Fitting a minibinder to a hydrogenase maturation protease

A surface that mixes oily side chains with carboxylates and exposed backbone is awkward to bind: a partner must cover the nonpolar parts without stranding polar groups away from water. This site on a hydrogenase maturation protease from Actinomycetota posed that problem for a 92-residue minibinder. All structures and outcomes described here are a model's predictions, plausible but untested by experiment.

Target sequence: MANALIICIGNVARGDDGVAHAVGSRLSATTMDGVVVLSAVDLDVAMAFDVAHADLFVVVDAQRRTEPPVVIEPIPIGSSGRATGHGMDAPTLLALASSLYDRAPSRALIVSVAAPVMGHGVGLSPVAEAACEEATSVVIDVIAAEPHA

Starting binder sequence: MEELTEEEEEEEHVRRLRRLTEIVIPLLVVQFLNSGQPIEEAKRSTLASLERFMDAMRRRPLPSIREGRFQRLKRYFLEKAARRFDEAVAAR

Here is the predicted structure of the unmutated complex.
């Protein structure tokens, strides 16, 4: 069984920016051996050990758009390096994890989810709800595709 | 070779925690000083991030540190990080 780490980032108090947390909740409700799901506002250094020791690392993130509902991209190797105002981006966290622990996941992906309505308040628009369902299915498929015997 | 006693395992986990925390502190100080936040917010963010790091390490992979000892280590390193942050501000 592959060891998978899914980190869902966003702010549930900002409308569709909560969509990744909703994906995380659905993933957690599905029993999957060897899968750890974390939800947070931002990536931070506290996640470095878990990132370094995962075989599969996935960041689920909201993007302000109506379409496409889900995009999957590899996390770029070491290219960003710039901190945001309150956290680090996924390439920086991956590079830091590798530096601290001399390990890296074999696959590292960003799954972005359509999130057109980012305002004050809890709740997802119909577009984000549909994208959440699709993103959940996509992440499950990615997990299931991890090689093992 | 003999397997580690509970005391020896605790000491190994403490050594690892100290080593990793010493590496992380300057990285966080630089990160938040360069964040564009007001200085007081950057300091709070630095300390909050360090605390989350240490709590995560205590849960896994370093669970053998007794709770009281862990809390003393955490207070020590948060105080150290606060001083390191203030020193970095003064040096700018």
């Amino acid at each position: 069984m592959a060891n998978a780490l899914i980190i869902c980032i966003g702010n549930v108090a900002r409308g569709d920016d909560g969509v990744a947390h909703a994906v995380g909740s659905r993933l957690s409700a599905t029993t999957m051996d060897g899968v750890v799901v974390l939800s947070a506002v931002d990536l931070d250094v506290a996640m470095a050990f878990d990132v370094a020791h995962a075989d599969l690392f996935v960041v689920v993130d909201a993007q302000r758009r109506t379409e496409p509902p889900v995009v999957i991209e590899p996390i770029p190797i070491g290219s960003s390096g710039r901190a945001t105002g309150h956290g680090m981006d996924a390439p920086t966290l991956l590079a830091l994890a590798s530096s601290l622990y001399d390990r890296a996941p074999s696959r590292a992906l960003i799954v972005s989810v359509a999130a057109p309505v980012m305002g004050h308040g809890v709740g997802l628009s119909p577009v984000a709800e549909a994208a959440c369902e699709e993103a959940t299915s996509v992440v499950i498929d990615v997990i299931a595709a991890e090689p093992h015997a | 070779m003999e397997e580690l006693t509970e005391e020896e395992e605790e000491e190994e986990h403490v050594r690892r925690l100290r080593r990793l925390t010493e590496i992380v502190i300057p990285l966080l100080v630089v990160q938040f000083l360069n964040s564009g936040q007001p200085i007081e917010e950057a300091k709070r963010s630095t300390l909050a991030s360090l605390e989350r790091f240490m709590d995560a390490m205590r849960r896994r992979p370093l669970p053998s540190i007794r709770e009281g000892r862990f809390q003393r280590l955490k207070r020590y390193f948060l105080e150290k990080a606060a001083r390191r942050f203030d020193e970095a501000v003064a040096a700018r």

The first step, I23A in the binder's first helix, scored above the starting design and was kept. The starting binder could not be placed reliably on the target, whereas the mutant could, with Ala23 just grazing the target's Leu100. A smaller side chain may have helped the helix settle, though so light a contact explains little.

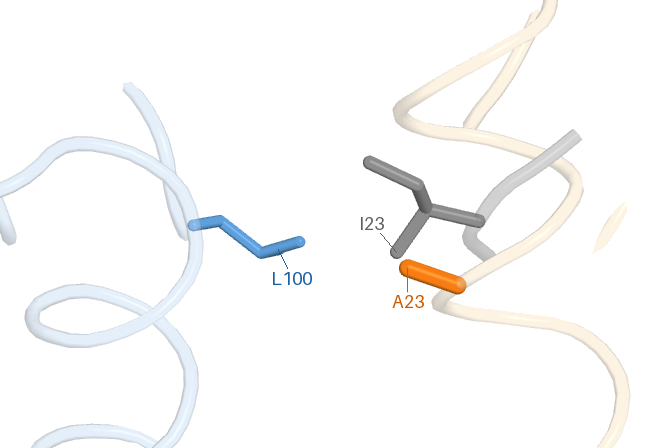
I23A beside target Leu100, with the old side chain gray, the new one orange and target residues blue. Only one of the repeated predictions is pictured each time, with dashes for its possible hydrogen bonds; a bond that most other predictions lack is treated as absent in the text.

N34K, S49Q and A56E together decreased predicted affinity and were dropped. Lys34 only brushed the target, much as Asn34 had. In the second helix, Ser49 had hydrogen-bonded to target Asp44, while Gln49 bonded instead to the backbone of target Leu43 and Val45. Glu56 still met target Ala46 but brought negative charge near target Asp50, and binder Ser35 lost a backbone hydrogen bond to target Gly85. Either repulsion or the altered bonding could have been responsible.

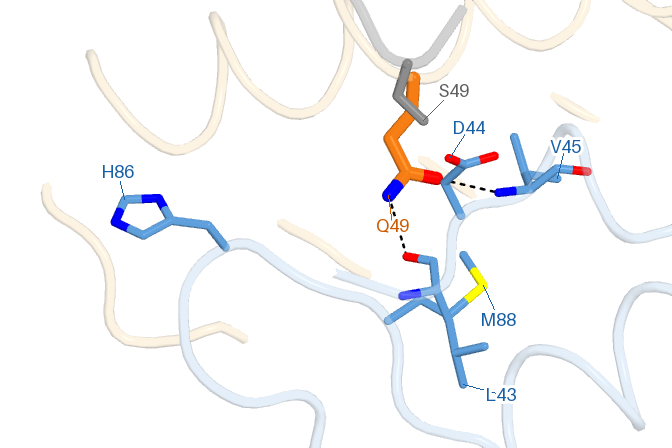
S49Q with target Leu43, Asp44, Val45, His86 and Met88.

L28F was strongly disfavored by the calculation. Leu28 had rested against target Val45, and with phenylalanine there the binder no longer had a dependable placement. The ring was probably too bulky for that space, and leucine stayed.

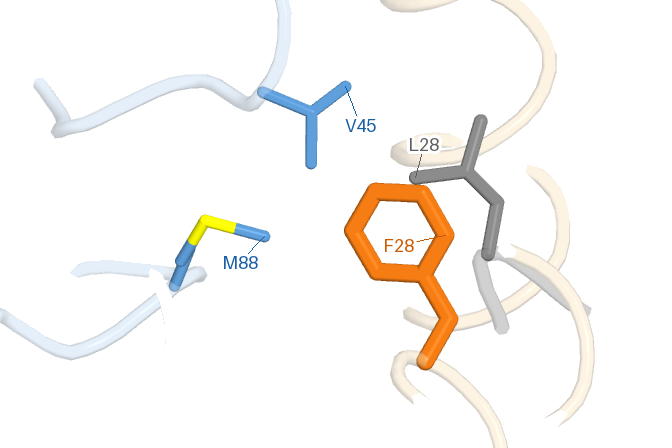
L28F near target Val45 and Met88.

S49E scored far below the best design so far and was discarded. This variant also could not be placed with confidence. Replacing the hydroxyl that bonded to target Asp44 with a carboxylate would remove a donor and set two negative charges side by side, a likely cause of the loss.

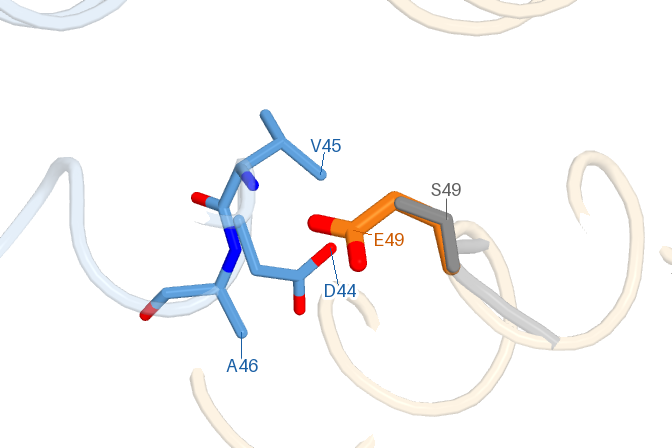
S49E laid onto the earlier design's pose, with target Asp44, Val45 and Ala46.

With A23I and R60K, the design was predicted to bind more weakly, so neither was retained. Ile23 made fuller contact with target Leu100, and Lys60 preserved arginine's contact with target Phe49 and salt bridge to target Asp50. These contacts do not explain the decline. The first step casts suspicion on isoleucine, although here it was compatible with a defined pose.

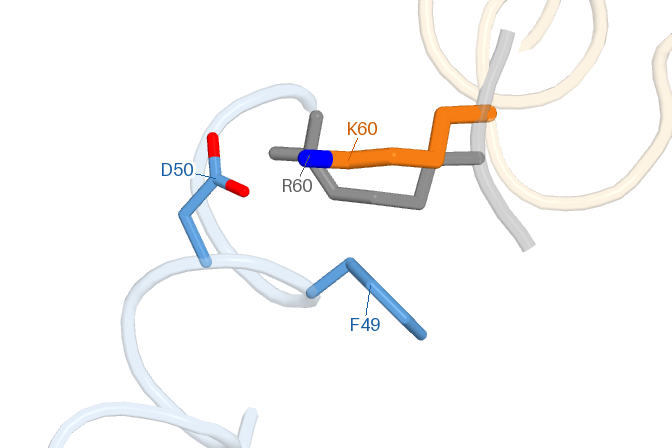
R60K beside target Phe49 and Asp50.

M57E, in the second helix, greatly increased predicted affinity and was carried forward. Met57 had lain against the target's Phe49 and Tyr101. Glu57 gave up Phe49 but stayed against Tyr101 and formed a hydrogen bond to it. Binder Ala56 and Pro61 also lost packing, against target Ala46 and Phe49 respectively. A tyrosine hydroxyl is a good donor to a carboxylate, and that directional bond apparently outweighed the nonpolar contact surrendered.

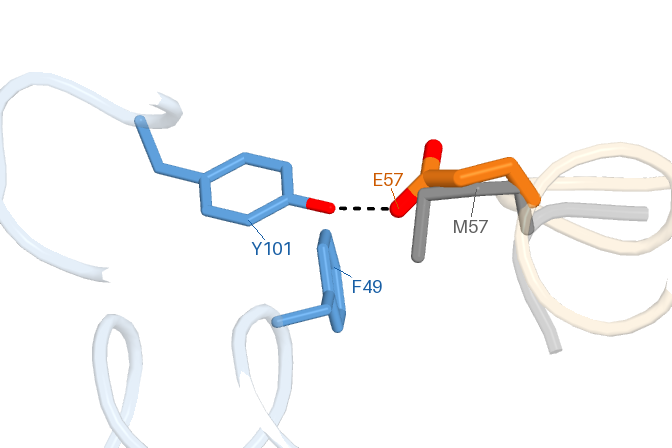
M57E with target Phe49 and Tyr101.

Pairing A56E with E57D lowered predicted affinity sharply, and both were set aside. Glu56 leaned on target Ala46 more than alanine had, but Asp57 held no lasting contact with the target. Being one methylene shorter than glutamate, it probably could not reach target Tyr101, though the added charge at binder position 56 may have contributed.

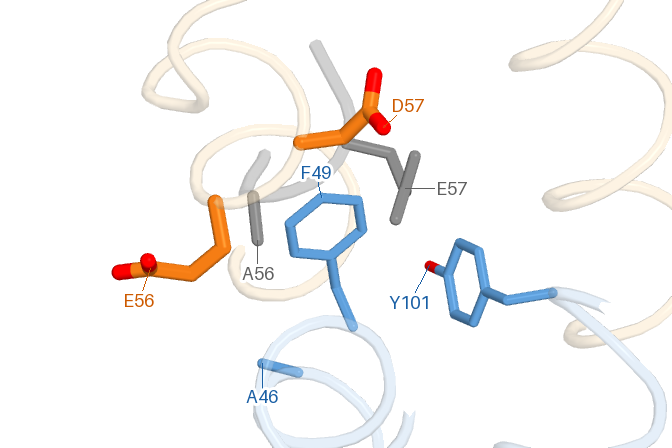
E57D and A56E with target Ala46, Phe49 and Tyr101.

L20H and A23K, both in the first helix, were favored by the calculation and adopted. His20 retained leucine's contacts with target Leu100 and Tyr101 and added a hydrogen bond to the Leu100 backbone. Lys23 lay along that same leucine and bonded to the backbone of target Ser99. Nearby, binder Val24 moved from target Leu100 to Leu96, and binder Leu27 picked up target Met88 and Thr92. Both new side chains can cover nonpolar surface while offering a donor to a backbone carbonyl, which may explain their joint gain.

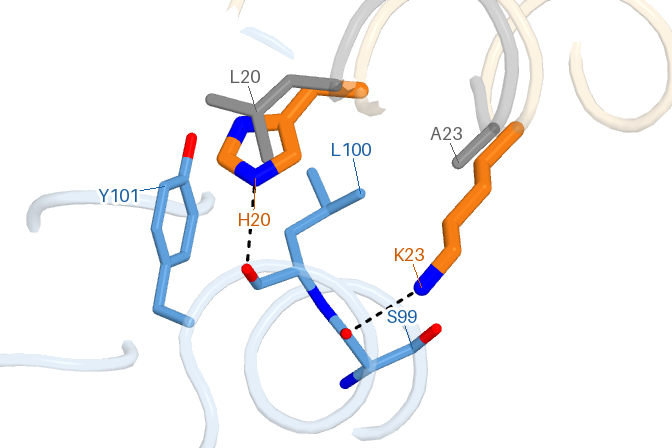
L20H and A23K with target Ser99, Leu100 and Tyr101.

The combination of H13R, R60H and P61E scored above the best design so far and replaced it. Binder positions 13 and 61 had no persistent target contact before or after. His60 stayed against target Phe49 but lacked arginine's salt bridge to target Asp50, while binder Ala56 regained its packing with target Ala46. The bridge was evidently dispensable in this setting, but the contacts do not identify which mutation helped.

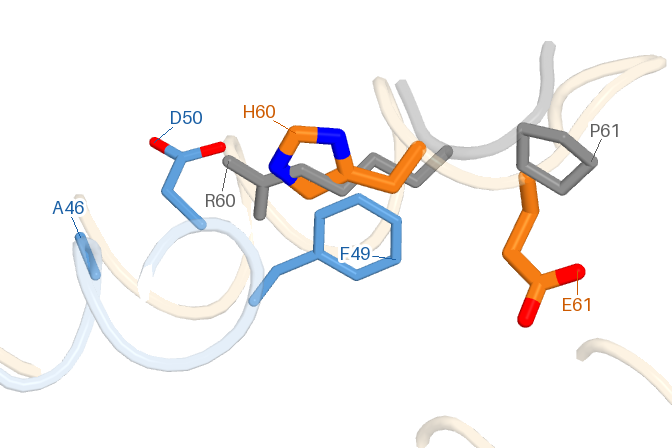
R60H and P61E with target Ala46, Phe49 and Asp50.

L28V left predicted affinity about the same, and Leu28 remained. Valine met target Val45 as leucine had, and binder Phe53 gained contact with target Ala46. Taken with the phenylalanine result, this suggested that the position tolerated a smaller aliphatic group far more readily than an aromatic ring.

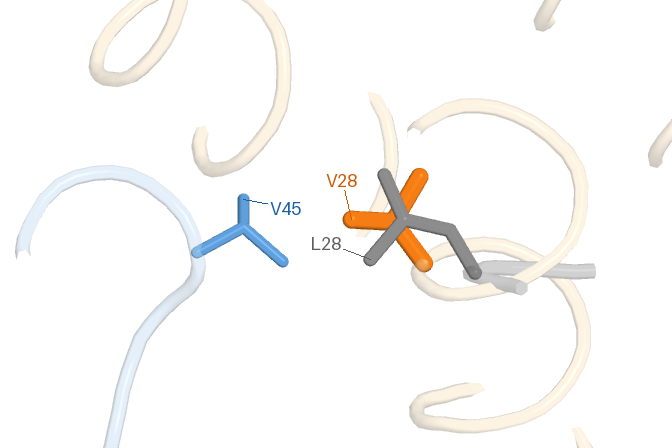
L28V beside target Val45.

A step combining L17F, A56F and L62I was predicted to bind much more weakly and went no further. Binder positions 17 and 62 made no stable target contact in either form. Phe56 reached across target Ala46 and Phe49, while binder His60 lost its contact with Phe49 and binder Glu57 its packing against target Tyr101. The new ring may have crowded out its neighbors, although effects of the other mutations on the binder's fold cannot be excluded.

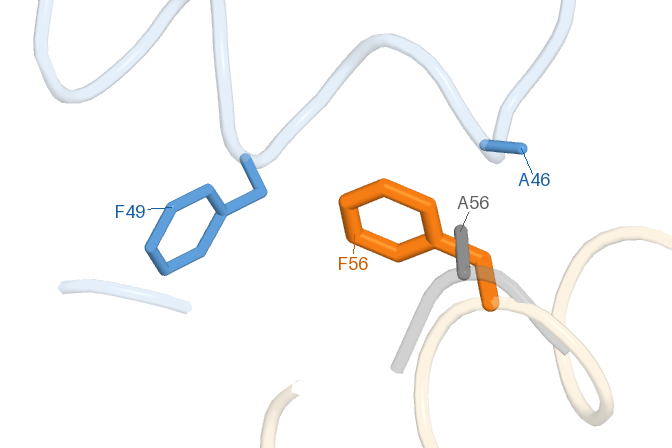
A56F with target Ala46 and Phe49.

H20D scored below the best design so far, so histidine was retained. Asp20 still touched target Leu100 but lost both the hydrogen bond to its backbone and the contact with target Tyr101. A short carboxylate can neither donate to a carbonyl nor cover much surface, which plausibly accounts for the decrease.

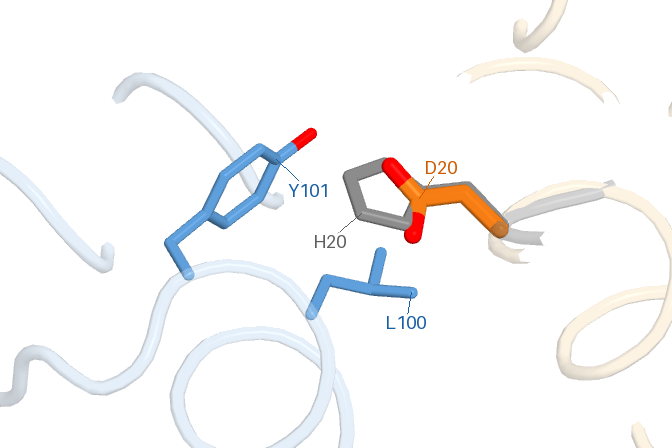
H20D beside target Leu100 and Tyr101.

After L27V, the calculation showed no clear preference, and leucine stayed. Either side chain sat against target Leu96. Binder Val24 gained contact with target Leu100, and binder Gln31 a hydrogen bond to the backbone of target Gly87, yet these additions brought no net benefit.

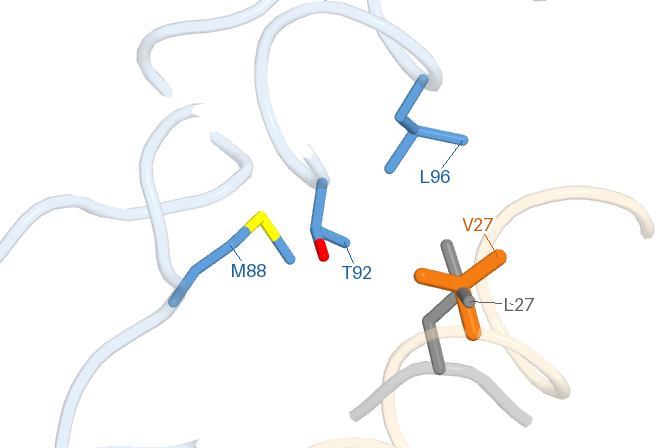
L27V with target Met88, Thr92 and Leu96.

K23Q scored about level with the best design so far and was not taken up. Glutamine reproduced lysine's hydrogen bond to target Ser99 and its contact with target Leu100. Reach and a polar tip therefore seemed to matter more here than positive charge.

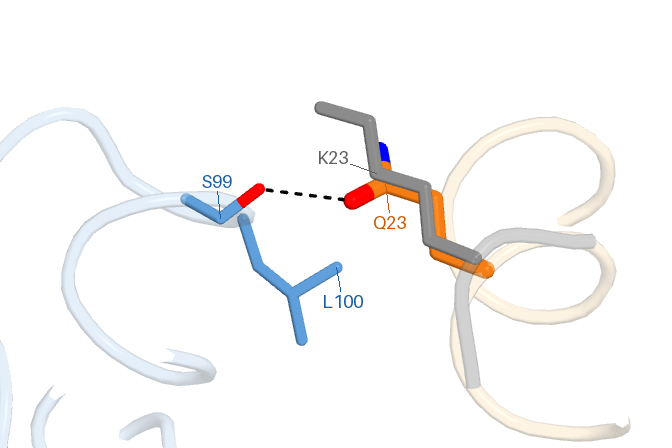
K23Q beside target Ser99 and Leu100.

R52Y, in the second helix, caused a large decrease in predicted affinity and was rejected. Arg52 had formed a salt bridge with target Asp44; Tyr52 instead met target Ala46 and hydrogen-bonded to target Asp50, and the binder shifted. Its Gln31 gained bonds to target Asp44 and the Val45 backbone, but its Lys23, Val24 and Phe53 parted from target Ser99, Leu96 and Val45 respectively. The salt bridge had probably helped hold both helices in register.

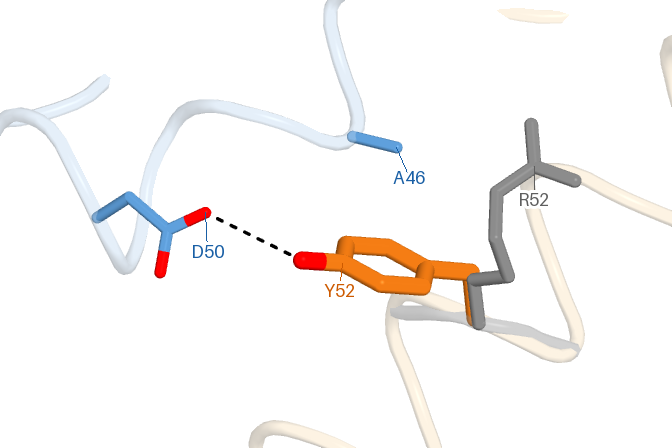
R52Y with target Ala46 and Asp50, the old binder laid onto the new pose.

E57L was disfavored by the calculation, leaving glutamate in place. Leu57 only skimmed target Tyr101 and could not hydrogen-bond to it. As with methionine and aspartate at this position, the result suggested a need for both sufficient length and a strong acceptor.

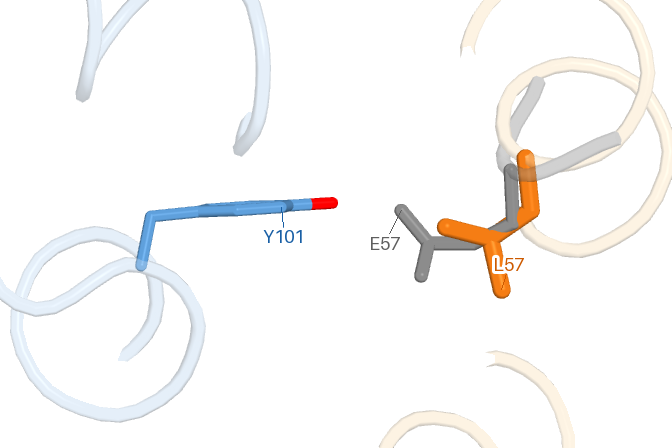
E57L beside target Tyr101.

The best design overall carried H13R, L20H, I23K, M57E, R60H and P61E relative to the start. It scored far above the starting design, and its interface was modelled with confidence.

Final binder sequence: MEELTEEEEEEERVRRLRRHTEKVIPLLVVQFLNSGQPIEEAKRSTLASLERFMDAERRHELPSIREGRFQRLKRYFLEKAARRFDEAVAAR

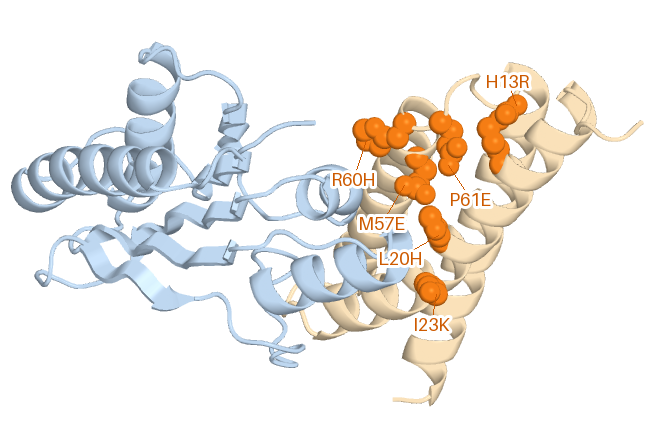
The final complex, with the target pale blue, the binder pale orange and side chains that differ from the start as orange spheres.

For this target, the predictions favored a nonpolar center bordered by well-placed polar groups. Binder Val24, Leu27, Leu28 and Phe53 covered the target's Val45, Leu96 and Leu100, with leucine or valine serving at binder positions 27 and 28. Binder Gln31 and Asn34 extended the interface to target Met88 and Ala83, while binder Ala56 and His60 met target Ala46 and Phe49.

Around that center, the calculation preferred glutamate at binder position 57 to reach target Tyr101, histidine at 20 for the backbone of target Leu100, and lysine or glutamine at 23 for target Ser99, with binder Ser49 and Arg52 facing target Asp44. It disfavored aromatic rings at binder positions 28 and 52, acids at 20 and 49, and nonpolar side chains at 57. Aspartate at 57 and bulky or acidic residues at 56 also appeared best avoided, though these were tested only alongside other mutations.